# A minibinder for Exosporium protein C, change by change

Our target was Exosporium protein C from Bacillaceae, or possibly one domain of it: MSLLNEFNSASPVSNTSGTVSIPLFVTRRVISSLNGPRTMTLDSTSNKVHLEVVVGWVATSGTPIVEFSILRDDPNTGTVIFTTQDRGEAGFDNFKTTSFEHVDLPHATGDVLYYMEARVAGGTATVIGPVTFSGTEILPNP

Our starting binder was: DEDREERIIMILKGLLEFLRENKVESPEDREQIFKFLQAMREEGPGFSEEEKKLLEEVMEEFEKQ

No laboratory measurement stands behind these structures or outcomes; they are all predictions.

## 1. Ile11Val

We began on the binder's first helix with Ile11Val. The isoleucine lay against the target's Thr60, Phe92 and Thr126. The variant's predicted grip on the target was tighter than before, and it became the baseline, the design to beat. Valine touched the same residues, so the contacts did not explain the gain. Perhaps the smaller side chain fitted more comfortably.

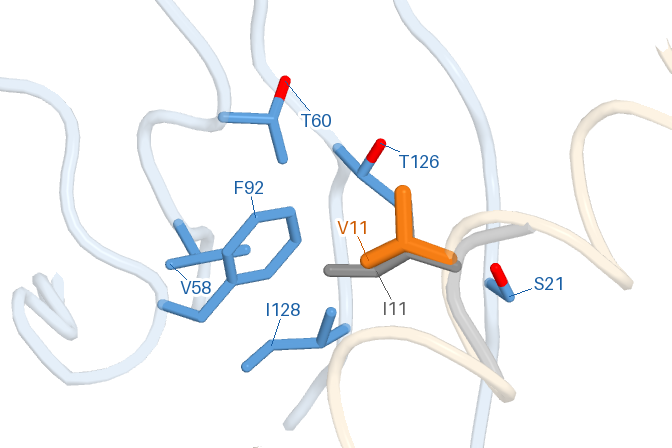
Ile11Val, with the old side chain gray, the new one orange, and target residues including Thr60, Phe92 and Thr126 blue. Each close-up shows one of several predicted models, with close polar atoms joined by dashes; the text goes by what most predictions agree on, which may be fewer bonds.

## 2. Leu15Trp and Glu49Ala

Next came Leu15Trp with Glu49Ala. Leu15, on the first helix, rested on the target's Pro23 and Phe25, while Glu49, on the third, made no lasting target contact. Carrying both changes, the modelled complex appeared more stable, and both joined the baseline.

Tryptophan kept leucine's partners and added a hydrogen bond to target Thr126. Elsewhere, target Arg29 lost contact with binder Phe18 and formed a salt bridge with binder Asp29, and binder Gln32 reached target Phe25. A broad ring that can donate a hydrogen bond is a tempting explanation, but neither change was tried alone.

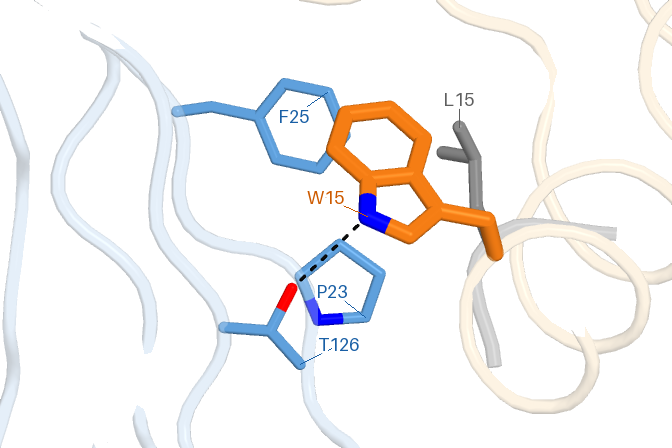
Leu15Trp beside the target's Pro23, Phe25 and Thr126.

## 3. Met40Gln

Met40Gln took us to the second helix, where methionine leaned on target Phe92. The change weakened predicted binding and was dropped. Glutamine still touched that ring and even hydrogen-bonded to the backbone of target Thr60, although binder Gln32 lost target Phe25. The new bond probably did not repay the cost of putting a polar amide in a greasy spot.

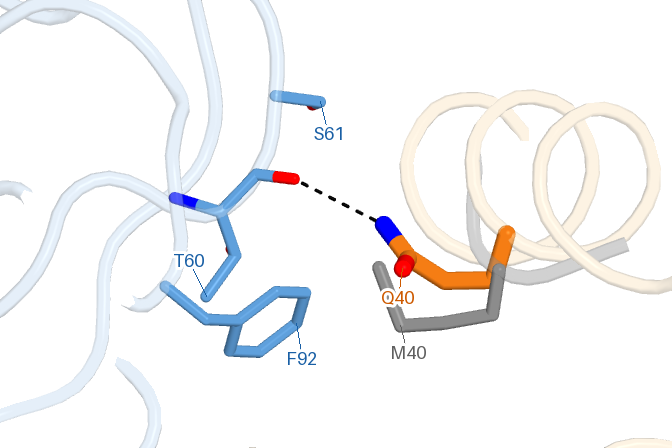
Met40Gln with the target's Thr60, Ser61 and Phe92.

## 4. Asp29Glu

Asp29Glu lengthened a busy side chain on the second helix. On the target, the aspartate touched Phe25 and Thr27, hydrogen-bonded to the Val26 and Thr27 backbone and the Thr27 side chain, and paired with Arg29. The variant's computed grip was about as tight as before, so the baseline stayed.

Glutamate kept the salt bridge and the bonds to target Thr27, while binder Gln32 traded its bond to the target's backbone at Gly123 for bonds at Val26 and Val120. The site seemed to accept either acid.

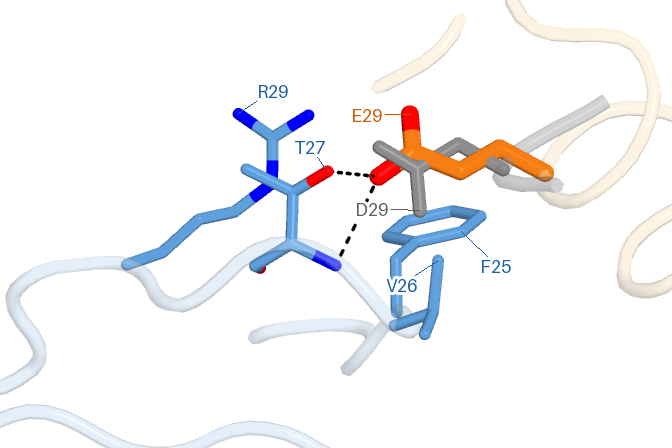
Asp29Glu among the target's Phe25, Val26, Thr27 and Arg29.

## 5. Met10Ser and Asp29Ser

This trial paired Met10Ser with Asp29Ser. Met10, on the first helix, touched target Gly18 and Ile128, and its backbone bonded to target Ser21. Asp29 held the loop around target Thr27. With both serines, the modelled complex appeared far less stable than the baseline, and the binder could not be placed reliably. Lost nonpolar contact, lost charge or both could have been responsible.

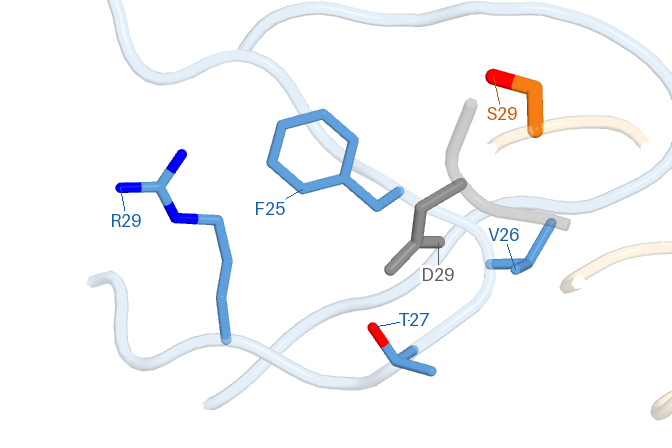
Asp29Ser with the target's Phe25, Val26, Thr27 and Arg29.

## 6. Arg7His

Arg7His replaced a first-helix arginine that lay against the target's Phe92 and Ile128, bonded to the Phe92 backbone and made a salt bridge with Asp93. The change weakened predicted binding. Histidine touched only target Phe95, and binder Ile8 and Val11 both lost target Phe92. Shorter and mostly uncharged, histidine presumably could not hold that loop as arginine had.

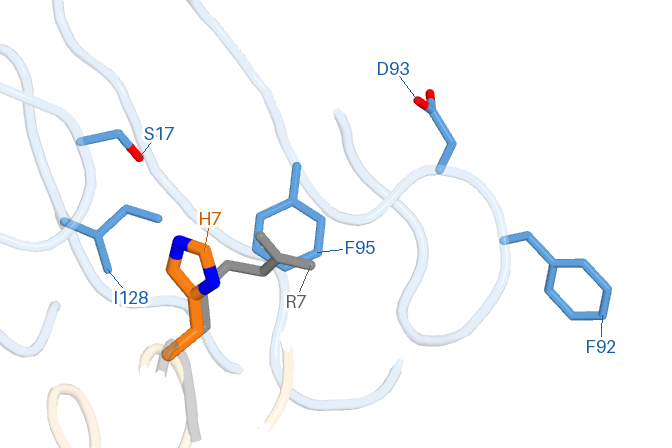
Arg7His near the target's Phe92, Asp93, Phe95 and Ile128.

## 7. Gln32Glu and Lys35Tyr

Gln32Glu and Lys35Tyr both fell on the second helix. Gln32 met the target's Phe25 and Val26 and bonded to its Gly123 backbone, whereas Lys35 only grazed target Ser61 and Thr124. The variant's predicted grip was far looser, with no dependable binding position. Losing glutamine's hydrogen-bond donor might have mattered, as might adding a bulky ring; we could not separate the two.

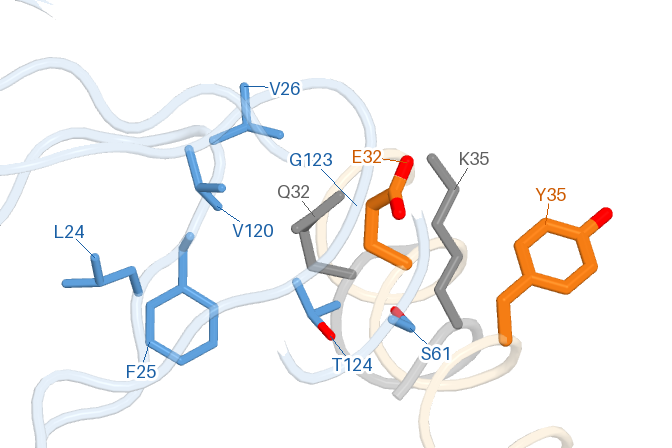
Gln32Glu and Lys35Tyr with the target's Phe25, Val26, Ser61, Gly123 and Thr124.

## 8. Asp29Phe and Phe36Asn

Asp29Phe replaced the acid facing target Arg29, and Phe36Asn replaced a second-helix ring resting on target Thr60 and Thr124. Carrying this pair, the complex was predicted to be much less stable than the baseline, and its arrangement was uncertain. A ring now occupied a polar position and an amide a nonpolar one, and either mismatch might have sufficed.

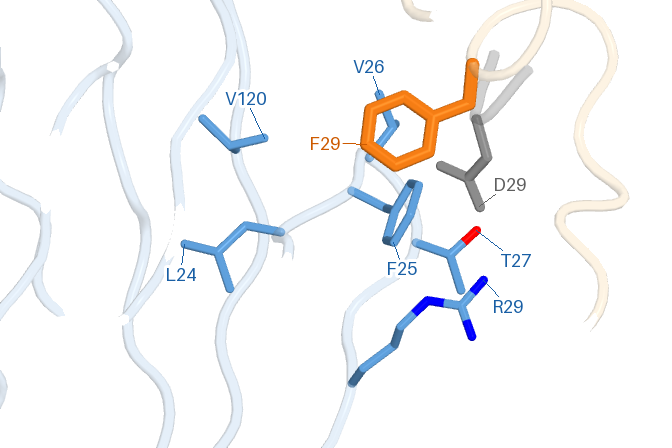
Asp29Phe, laid onto the baseline's pose, with the target's Phe25, Val26, Thr27 and Arg29.

## 9. Gly14Tyr and Asp29Glu

Here Asp29Glu returned, opposite target Thr27 and Arg29, together with Gly14Tyr. That first-helix glycine just brushed target Ser21 and Pro23. The pair greatly weakened predicted binding, leaving no trustworthy placement. Recall that glutamate alone made little difference, so suspicion fell on tyrosine, which probably lacked room where the helix passed close to the target.

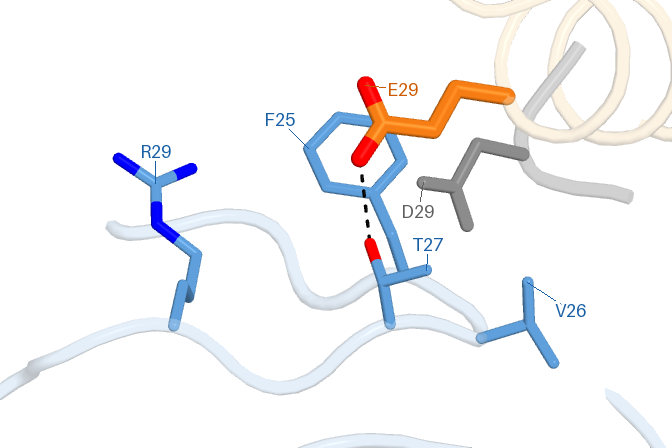
Asp29Glu beside the target's Phe25, Val26, Thr27 and Arg29.

## 10. Phe36Thr

Phe36Thr changed only the ring lying across target Thr60 and Thr124. The variant's modelled grip was far looser than the baseline's, and no clear binding mode emerged. Threonines are polar, but their methyl groups offer a ring some nonpolar surface. The short replacement likely could not cover that patch.

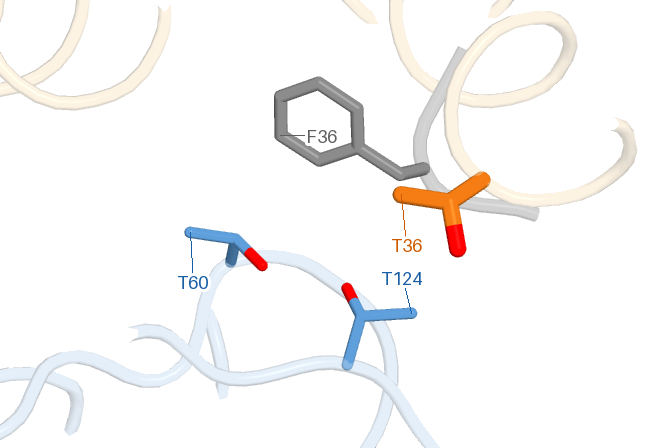
Phe36Thr opposite the target's Thr60 and Thr124.

## 11. Phe18Leu

Back on the first helix, Phe18Leu replaced a ring that sat against target Pro23 and Phe25. With leucine, the computed complex appeared less stable than the baseline. Both partners remained, but the binder shifted: its Arg7 left target Phe92 for Thr60 and Ala90, and its Met10 met target Val58. The larger ring may have helped set the helix's position.

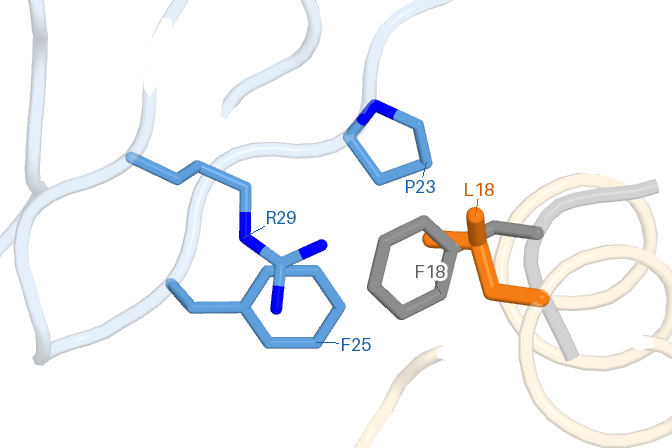
Phe18Leu with the target's Pro23, Phe25 and Arg29.

## 12. Asp29Gln and Gln32Tyr

Asp29Gln and Gln32Tyr altered neighbours that both touched target Phe25, the first also pairing with target Arg29 and the second bonding to target Gly123. Together they sharply weakened predicted binding, and the new contacts could not be read reliably. Glutamine cannot make a salt bridge, and tyrosine may have crowded the loop, but their separate effects remained unknown.

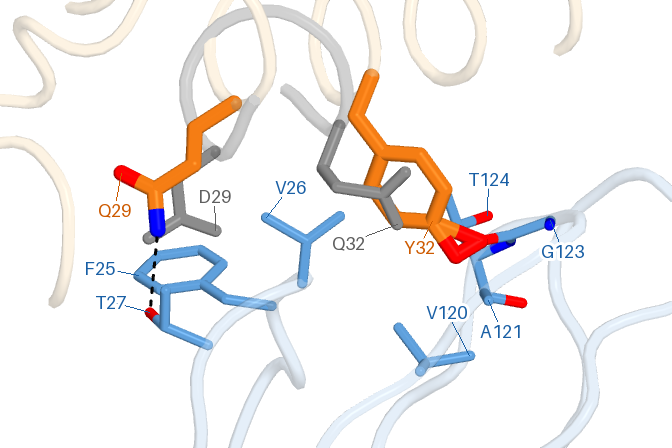
Asp29Gln and Gln32Tyr near the target's Phe25, Val26, Thr27 and Gly123.

## 13. Phe18Leu and Phe36Leu

Phe18Leu and Phe36Leu replaced the ring on target Pro23 and Phe25 and the ring on target Thr60 and Thr124. The variant's expected grip was far looser than the baseline's. Leu18 kept its partners, Leu36 scarcely reached target Thr124, and the binder shifted again. Since Phe18Leu alone had cost less, leucine was probably too small at position 36, despite being hydrophobic.

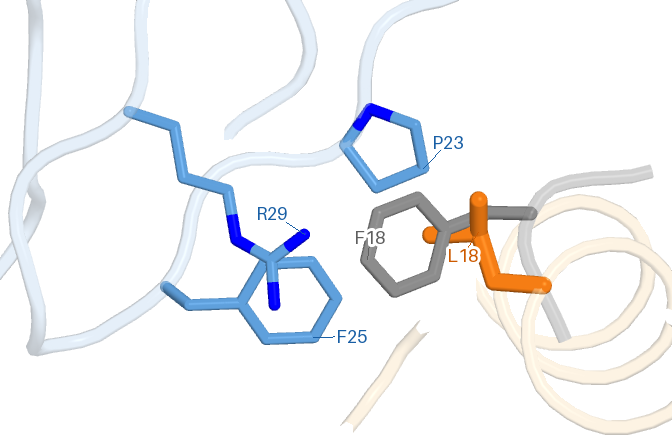
Phe18Leu beside the target's Pro23, Phe25 and Arg29.

## 14. Asp29Ser

Asp29Ser then came alone, at the acid linked to target Val26, Thr27 and Arg29. Carrying serine, the modelled complex appeared far less stable than the baseline and had no well-defined arrangement. This change was thus enough to account for trial 5, leaving the effect of Met10Ser open. Serine can form hydrogen bonds, but it apparently lacked the charge and reach that both acids supplied.

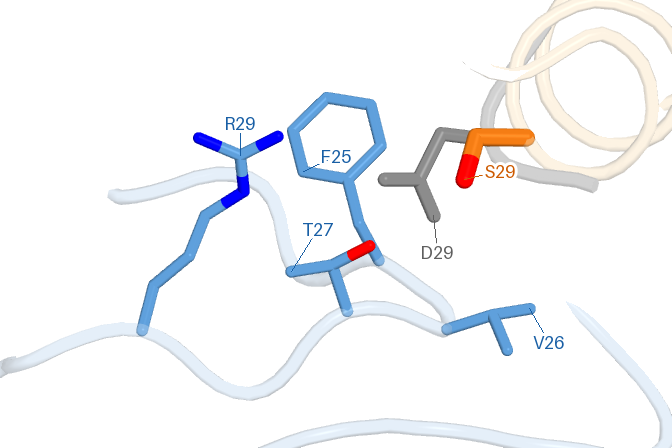
Asp29Ser, laid onto the baseline's pose, with the target's Phe25, Val26, Thr27 and Arg29.

## 15. Phe36Gln

Phe36Gln put a flexible amide where the ring had covered target Thr60 and Thr124. It greatly weakened predicted binding, and the binder found no convincing position. Glutamine reaches farther than threonine, so length alone seemed no substitute for a broad nonpolar face.

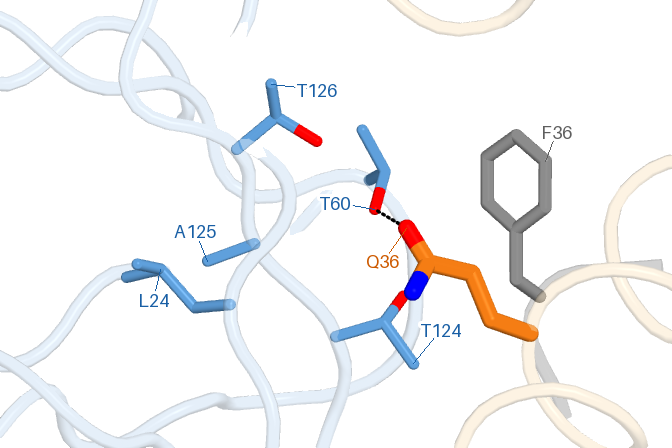
Phe36Gln among the target's Leu24, Thr60, Thr124 and Thr126.

## 16. Ile9Arg

Ile9Arg changed a first-helix residue with no persistent target contact. The variant's predicted grip was tighter than before, and it became the baseline. Arginine made no lasting contact either, so the interface offered no explanation. A charged residue may simply have suited an exposed position better.

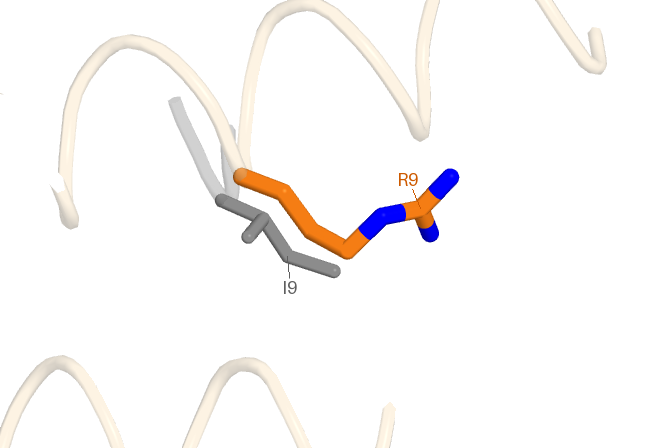
Ile9Arg, with no target residue close enough to be drawn.

## What the predictions favored

The best design carried Ile9Arg, Ile11Val, Leu15Trp and Glu49Ala. It was predicted to bind far better than the start, through a confidently modelled interface.

Its sequence was: DEDREERIRMVLKGWLEFLRENKVESPEDREQIFKFLQAMREEGPGFSAEEKKLLEEVMEEFEKQ

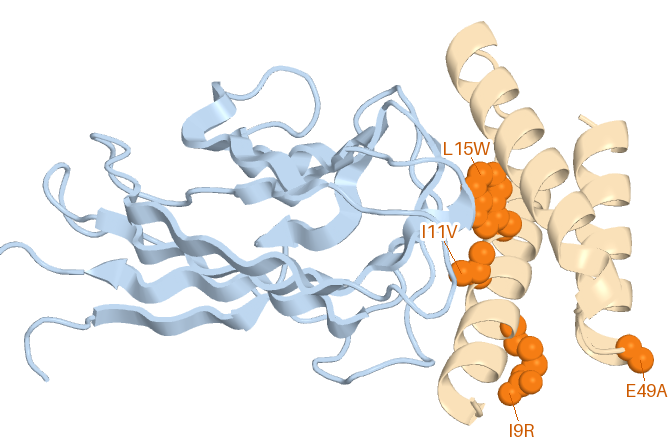
The whole final complex, with the target pale blue, the binder pale orange, and side chains that differ from the start as orange spheres.

So what did this target want? Most clearly, the predictions favored an acid at binder position 29, facing target Thr27 and Arg29, and phenylalanine at 36, over target Thr60 and Thr124. Around target Phe92, they preferred the binder to offer arginine at 7, which also paired with target Asp93, compact valine at 11 and nonpolar methionine at 40. Against target Pro23 and Phe25, they favored phenylalanine at 18 and tryptophan at 15, the latter introduced only alongside Glu49Ala. Away from the interface, they preferred arginine at 9.

They argued against removing the charge at 29, shrinking the rings at 18 and 36, shortening the arginine at 7 or making 40 polar. Less directly, the paired changes advised leaving the binder's Gly14 small and treating its Gln32 with care.